# Nanobody substitutions against a CID domain-containing protein

The target is a CID domain-containing protein from Dothideomycetes.

Target sequence: MAFTEDSLKAKLSSLNETQEAISTVGQWILFHRRHAERIAQVWIQRMRESTPSKKLVLIYLANEITQTSKMRKKEEFLRAFEPILADATQIAYKGSPADTQNKIRRVVEVWRQRNIFNPAVQQEVREEA

Starting nanobody, numbered sequentially along the chain: DVQLVESGGGLVQPGGSLRLSCAASGRTISDDTVGWFRQAPGKEREFVVAINELDFTKDAVSLEGRFTISRDNAKNTVYLQINSLRPEDTAVYYCASSKFEVTKLPTDPSSYKYWGQGTLVTVSS

Structure prediction before any mutation:
């Protein structure tokens, strides 16, 4: 399966809040880790353009990608997401209903407890939620 | 020092409902995947339902949605709501808990580290 930006955009459009959808798209993305920086840039652009409910789904996708990368000891996605994660968290959090904000805070707390990102990024992300 | 304590079991009539509780101590389970399993006499422990740290849930398809899991992080407690009880639901019900490095909802009992002692549910007229 070849990577193209159009394929990525289509998969991001197909996402919903189910664990199955997130895992399926996440597996495809993880297979293309050599494109991690480009994937992260498309991801944050989609974050800027999405409704609050879709922003939350994108946060769940980032969680799937980065937790799996951490577990497999593969740094590509961790390095690609760390520079943009605080901005993305602010974008998803701001303007969201309280229920959605609570779910975002839950993800951020999981990242902290599992030491997914370096401590400076973890602190920056917590400040945005 | 970690304990999971199930409660709420008992004798119920077919068609009834029951709510089981799993209270945890010695660890905070808000970051865990918590599962409910059951074991009828002479059978292997089988998956019922689970909830992960992001509140995603998965239930056994064979149970037809009659089993619902929820979590109260303030009480460090997970609940199992059982509706439309049938005689085949008679079993010892166990809660189990593990922290996973990634978000998941395992259905295999061997994936879970901490287990409660179980609570008996008997469904008979």
């Amino acid at each position: 399966m070849a990577f193209t930006e159009d394929s990525l955009k289509a998969k991001l459009s197909s996402l919903n809040e189910t664990q199955e959808a997130i895992s399926t798209v996440g597996q495809w993305i993880l297979f293309h880790r050599r494109h991690a920086e480009r994937i992260a840039q498309v991801w944050i652009q989609r974050m800027r353009e999405s409704t609050p409910s879709k922003k939350l789904v994108l946060i769940y996708l980032a969680n799937e990608i980065t937790q799996t990368s951490k577990m497999r000891k593969k740094e590509e996605f961790l390095r690609a997401f760390e520079p943009i994660l605080a901005d993305a968290t602010q974008i998803a959090y701001k303007g969201s209903p309280a229920d959605t904000q609570n779910k975002i805070r839950r993800v951020v707390e999981v990242w902290r407890q599992r030491n997914i990102f370096n401590p400076a990024v973890q602190q920056e992300v917590r400040e945005e939620a | 020092d970690v304990q999971l304590v199930e409660s709420g079991g008992g004798l119920v009539q077919p068609g009834g409902s029951l709510r089981l509780s799993c209270a945890a101590s010695g660890r905070t389970i808000s970051d865990d995947t918590v599962g409910w399993f059951r074991q009828a006499p002479g059978k292997e422990r089988e998956f019922v339902v689970a909830i992960n740290e992001l509140d995603f849930t998965k239930d056994a398809v064979s149970l037809e949605g009659r089993f619902t899991i929820s979590r109260d992080n303030a009480k460090n407690t997970v609940y199992l709501q059982i509706n439309s009880l049938r005689p085949e639901d008679t079993a010892v019900y166990y809660c189990a808990s593990s922290k996973f490095e990634v978000t998941k909802l395992p259905t295999d009992p061997s994936s879970y580290k901490y287990w409660g002692q179980g609570t008996l549910v008997t469904v008979s007229s």

All structures and binding effects here are computed predictions that would need experiments to confirm.

## N52L

What happens when N52 in the binder's CDR2 becomes leucine?

Predicted binding is much weaker than for the starting design. N52 only grazes target Q19, yet with leucine the model cannot place the binder with confidence. So slight a contact does not explain the loss; the asparagine may help shape the loop.

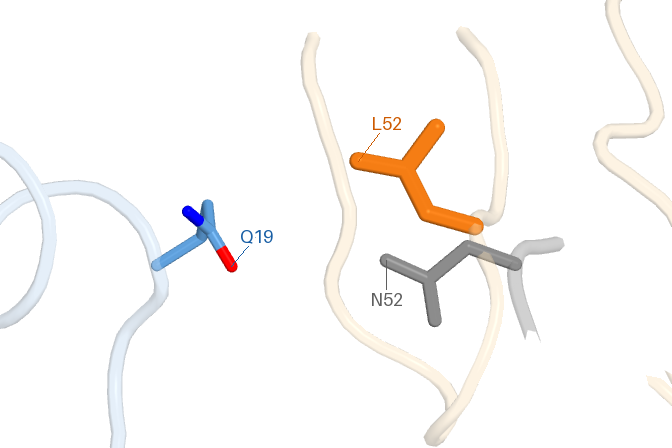
N52L near target Q19, with the old side chain gray, the new one orange and target residues blue. Here and below, any dashes link polar atoms that lie close in one sampled model; the text counts only contacts that most of the models share.

## F56G

How does the starting design fare with glycine at CDR2 position 56?

It is less likely to bind, by the model. F56 rests against target Q19, I22 and Y60, whereas glycine keeps no lasting contact. The ring probably supplies useful nonpolar packing on this patch.

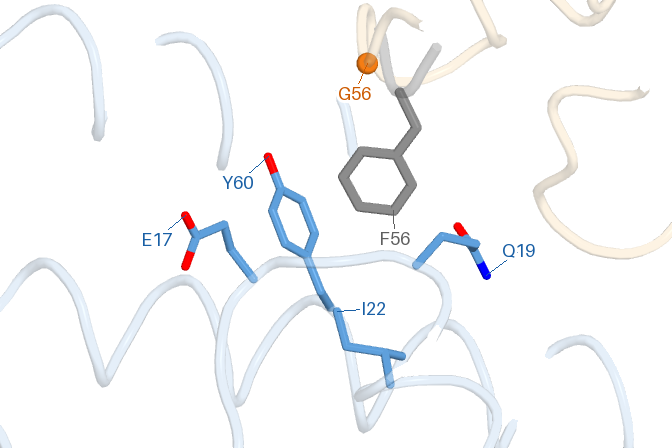
F56G with target E17, Q19, I22 and Y60.

## D31N

What does exchanging an acid for an amide in CDR1 do?

D31N is predicted to strengthen binding, and this variant becomes the best design so far. D31 lies against target Q113 and makes a backbone hydrogen bond to target R114. N31 keeps that bond and adds hydrogen bonds to target R106 and Q113, although binder V102 leaves target T68. An amide can both donate and accept hydrogen bonds, which may suit these polar neighbors.

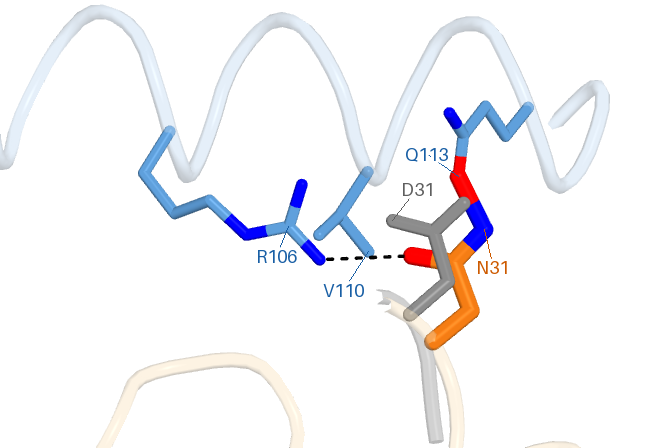
D31N with target R106, V110 and Q113.

## V102Y and L105H

How does the D31N design respond to these aromatic residues in CDR3?

The model makes it far less likely to bind. V102 sits against target Q67 and M71, while tyrosine retains only M71. Histidine gives up L105's faint contact with target Q19. Binder F100 also loses its backbone hydrogen bond to target R114, and binder T103 its bonds to target N63 and Q67. The rings may displace the loop, but their effects cannot be separated.

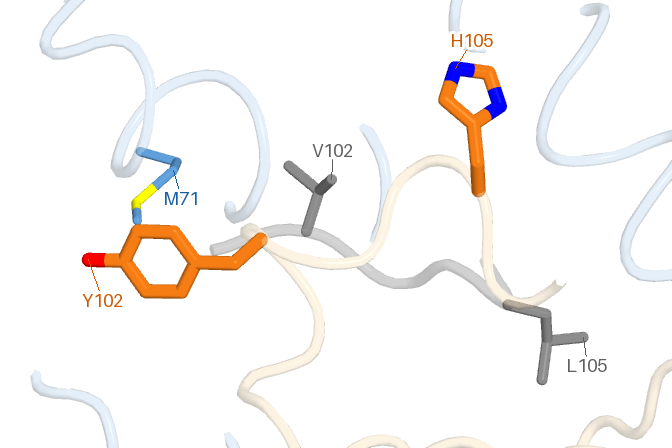
V102Y and L105H with target M71, the old binder overlaid on the new pose.

## N52A, F100R and V102I

What follows from changing CDR2 and CDR3 together in this way?

Predicted binding is far weaker than with D31N alone. A52 has no steady contact, R100 loses the backbone bond to target R114, and I102 keeps target Q67 but not M71. Binder N31 and E53 also lose hydrogen bonds to target R106. Arginine may be unwelcome near R114, though replacing N52 could be enough to explain the result.

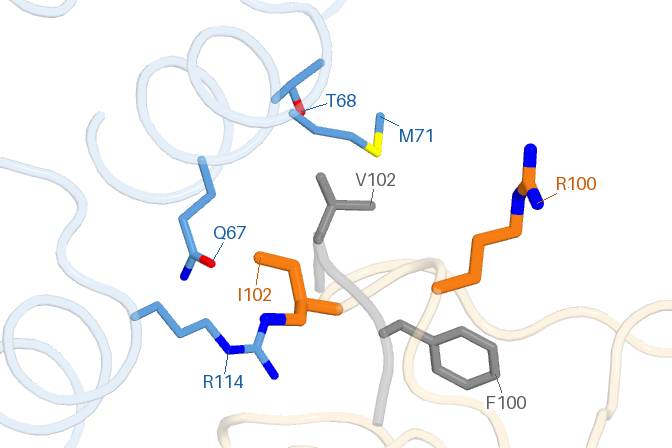
V102I and F100R with target Q67, T68, M71 and R114.

## F56S and F100S

What if both phenylalanines become serine?

The pair is predicted to weaken binding greatly. S56 abandons target Q19, I22 and Y60, and S100 only brushes target R114. Binder T103 trades its hydrogen bonds to target N63 and Q67 for one to E64. The lost packing at 56 echoes F56G, leaving the share of F100S uncertain.

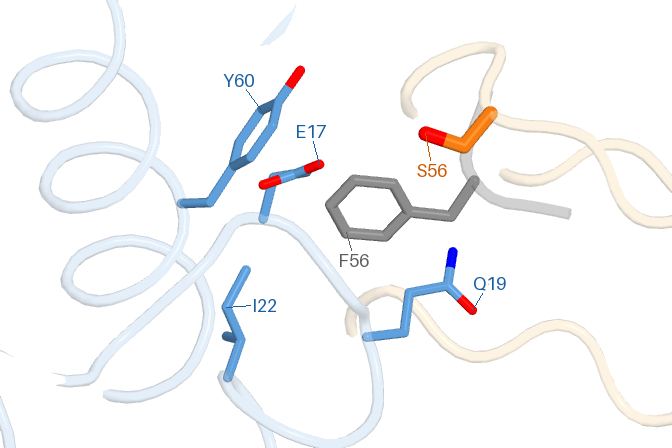
F56S with target E17, Q19, I22 and Y60.

## E53V

How does valine compare with glutamate at CDR2 position 53?

Predicted binding is weaker. E53 lies against target V110 and R114 and forms a salt bridge with R114, while valine retains only the backbone hydrogen bond to target R106. Binder N31 loses its bonds to target R106 and Q113, and binder K99 sits near the like-charged R114. Valine seems too short to replace the lost interactions with packing.

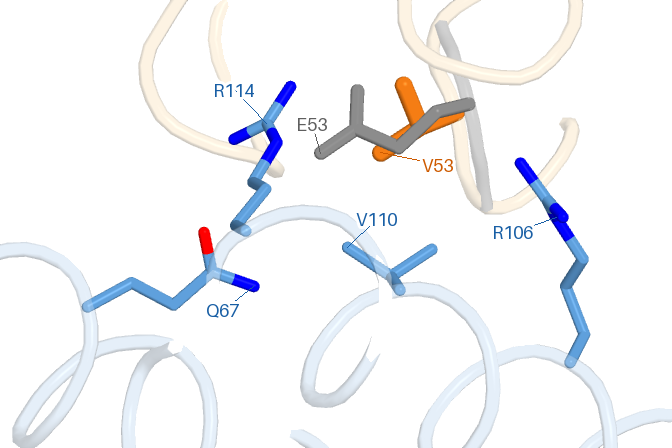
E53V with target Q67, R106, V110 and R114.

## N52L, E53T and L54W

What comes of replacing this run of CDR2 residues?

The variant is much less likely to bind, by the model. No reliable pose emerges to compare with E53's salt bridge or L54's packing against target Y60 and V107. N52L has this effect alone, so little can be inferred about threonine or tryptophan.

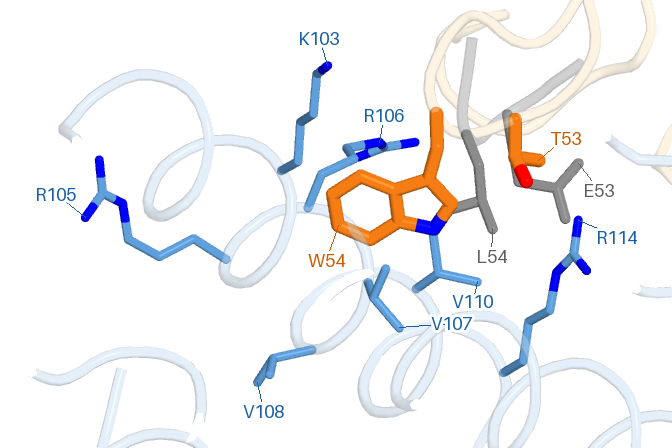
L54W and E53T overlaid on the earlier design's pose, with target K103, R105, R106, V107, V108, V110 and R114.

## F56L, E101T and V102T

What is the effect of leucine at 56 with threonines in CDR3?

Together they are predicted to weaken binding. L56 keeps target Y60 but misses Q19 and I22. T101 still touches target M71, while T102 shifts from target Q67 and M71 to E64 and T68. Binder T103 also moves to E64, losing its bonds to N63 and Q67. Leucine's smaller footprint may contribute, but nothing isolates it.

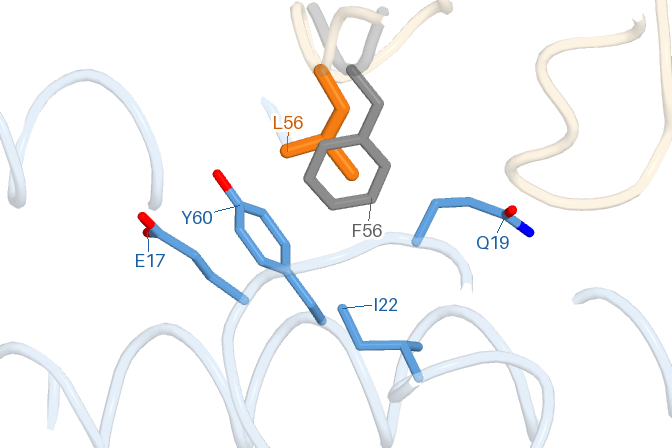
F56L with target E17, Q19, I22 and Y60.

## F100Y

What does adding a hydroxyl to this CDR3 ring do?

Predicted binding is about the same, and D31N alone remains the best design so far. Both residues bond to target R114 through the backbone, so the hydroxyl apparently has little to add.

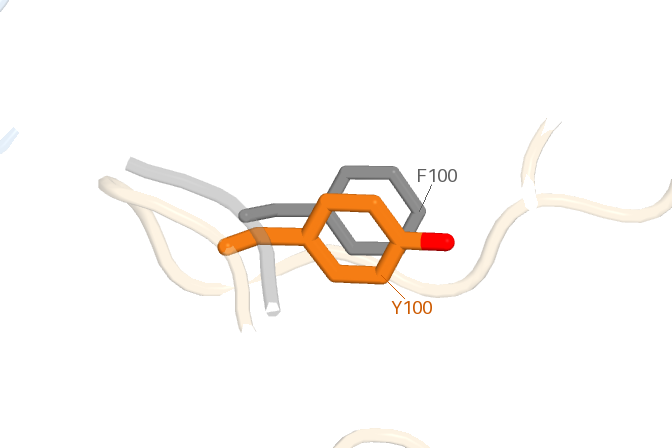
F100Y, with no target residue close enough to draw.

## S30R, E53L and E101P

How does the design fare with a substitution in each CDR?

By the model, it is less likely to bind. R30 keeps the backbone bond to target R106 and adds a salt bridge with target E109. L53 still touches target V110 but loses the bridge to R114, and P101 stays against target M71. Binder V102 leaves M71, and binder T103 loses its bonds to target N63 and Q67. The new charge pair apparently cannot offset these losses.

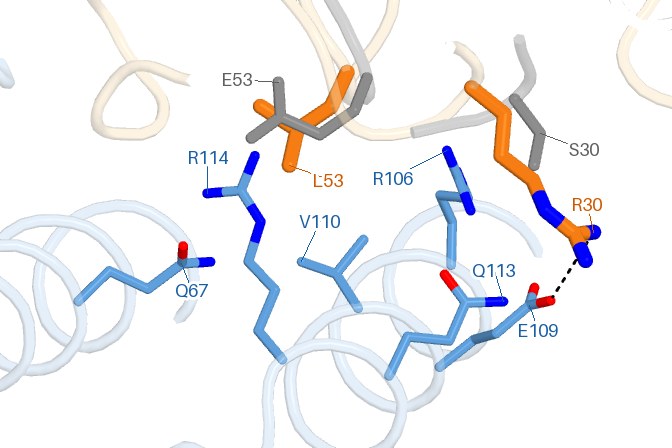
E53L and S30R with target Q67, R106, E109, V110, Q113 and R114.

## N31D, F56E and L105N

What happens with acids at 31 and 56 and asparagine at 105?

Predicted binding is much weaker, and no dependable pose remains. The variant undoes D31N, replaces a leucine that skims target Q19, and puts a charge where F56 covers target I22 and Y60. Burying a charge there is plausibly costly, but all the substitutions may contribute.

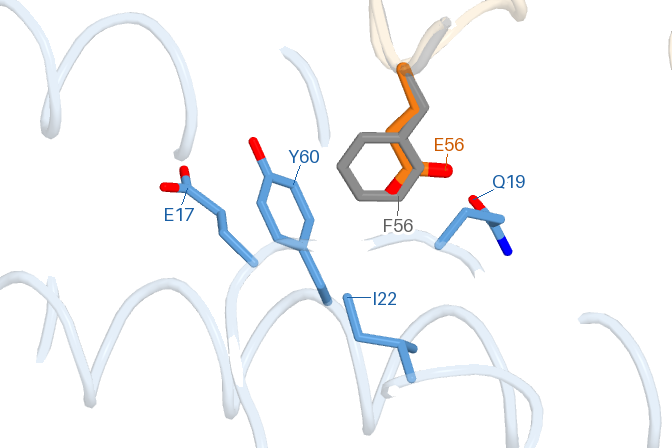
F56E overlaid on the earlier design's pose, with target E17, Q19, I22 and Y60.

## K99Q and K104V

What does replacing these CDR3 lysines do?

The pair is predicted to strengthen binding and joins D31N in the best design so far. Neither position holds a steady target contact before or after, but binder T103 gains a backbone hydrogen bond to target Q19. Less positive charge near target R106 and R114 may help, as might a change in loop shape. Neither substitution can be credited alone.

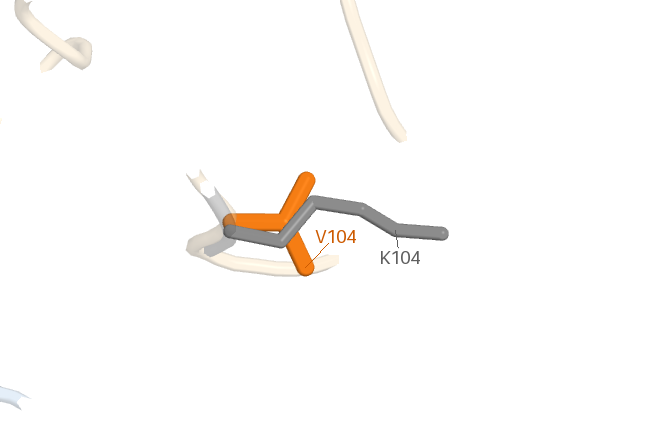
K104V, with no target residue close enough to draw.

## E53F, F100G and L105I

How does that design respond to phenylalanine at 53, glycine at 100 and isoleucine at 105?

Predicted binding is stronger, and all these substitutions carry forward into the best design so far. F53 gives up the salt bridge to target R114 but keeps the backbone bond to R106 and packs against target N63, V107 and V110. G100 only grazes target M71 and R114, while I105 gains a backbone bond to target Q19.

Binder D55 now forms a salt bridge with target R106, and binder L54 a backbone bond to target Y60. Binder N31 shifts from target Q113 and R114 to V110, and binder S30 loses its bond to R106. The ring may fill space that valine and leucine cannot, though the gain belongs to the whole set.

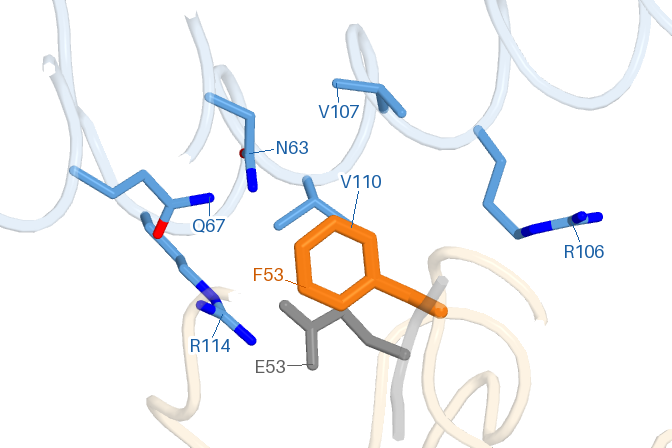
E53F with target N63, Q67, R106, V107, V110 and R114.

## T28N, S30L and E101P

What follows from pairing these CDR1 substitutions with proline in CDR3?

This variant is far less likely to bind, by the model. N28 and L30 merely brush target Q113 and R106, respectively. P101 touches target M71 but loses E101's backbone bond to R114. Binder N31 and G100 gain bonds to R114, yet binder F53 and V102 lose contacts with target N63. Proline restricts the backbone and may distort CDR3, but it is not tested alone.

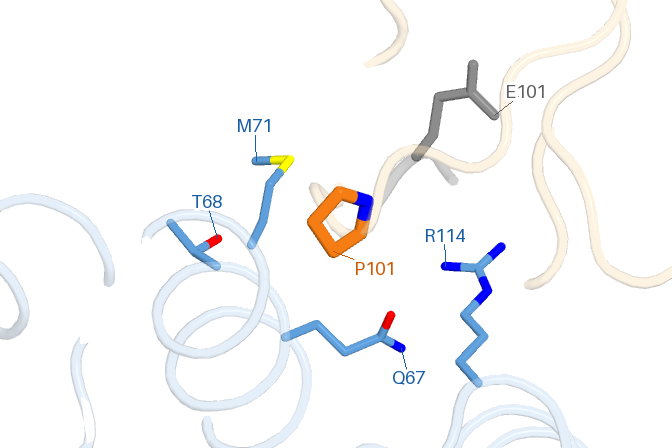
E101P with target Q67, T68, M71 and R114.

## D55E

What does lengthening this CDR2 acid do?

D55E is predicted to weaken binding. Glutamate keeps the salt bridge with target R106 but loses aspartate's packing against target K103. Binder F53 also leaves target V107, and binder V102 loses its backbone bond to target N63. With the charge unchanged, the extra length probably disturbs the fit.

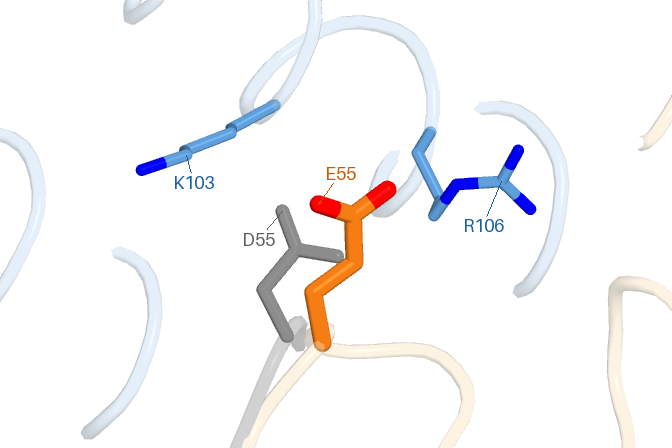
D55E with target K103 and R106.

## S98G and D108S

What happens when these CDR3 side chains shrink?

Predicted binding is essentially unchanged, and neither substitution is kept. Neither position has a steady target contact in either form. Binder N31 and T57 gain backbone bonds to target R114 and Q19, respectively, while binder E101 and V102 lose theirs to R114 and N63. These shifts may roughly cancel.

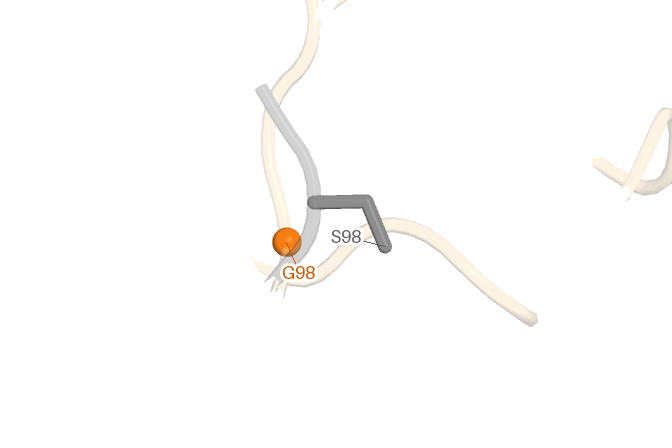
S98G, with no target residue close enough to draw.

## S30L and S98G

How does the best design so far fare with this pairing?

It is about as likely to bind as before, by the model, and the pair is not adopted. Leucine, like serine, only skims target R106, and position 98 stays out of contact. Binder N31 and T57 again gain backbone bonds, without a clear benefit. This tolerance suggests that T28N or E101P, more than S30L, accounts for their variant's large loss.

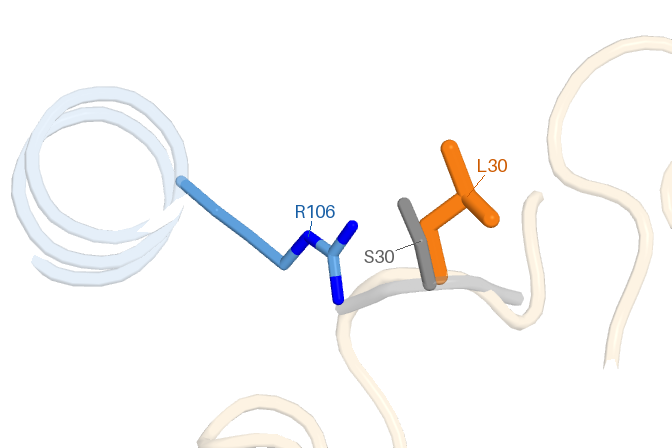
S30L with target R106.

## The final design

The overall best carries D31N, E53F, K99Q, F100G, K104V and L105I. Its predicted binding is much stronger than that of the start, and its interface is modelled with confidence.

Final sequence: DVQLVESGGGLVQPGGSLRLSCAASGRTISNDTVGWFRQAPGKEREFVVAINFLDFTKDAVSLEGRFTISRDNAKNTVYLQINSLRPEDTAVYYCASSQGEVTVIPTDPSSYKYWGQGTLVTVSS

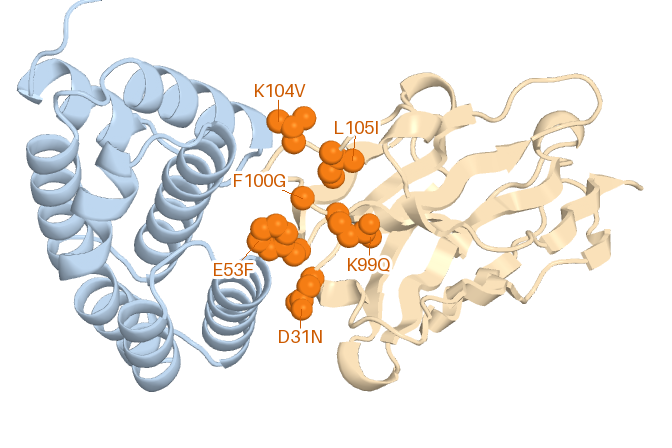
The final complex, with the target pale blue, the binder pale orange and side chains that differ from the start as orange spheres.

## What this target wants from a binder

The predictions favor an interface centered on CDR2. Binder F56 covers target E17, T18, Q19, I22 and Y60, with binder L54 also against Y60. At 53, phenylalanine packs on target N63, V107 and V110 in the best combination. At 55, the short aspartate is preferred for pairing with target R106 beside K103. N52 appears to matter despite making little contact.

In CDR1, the model prefers asparagine to aspartate at 31. In CDR3, it favors compact V102 against target N63, E64 and Q67, and T103 packing on target Q19 and I22 while hydrogen bonding to E64. Binder E101 and I105 add backbone bonds to target R114 and Q19, respectively. Neutral residues at 99 and 104 are favored as a pair, and position 100 need not be aromatic.

The predictions argue against replacing N52, shrinking F56, placing valine at 53 or lengthening D55. A charge at 56, leucine at 53, proline at 101 and larger residues at 102 also look unfavorable, though that evidence comes only from combined substitutions.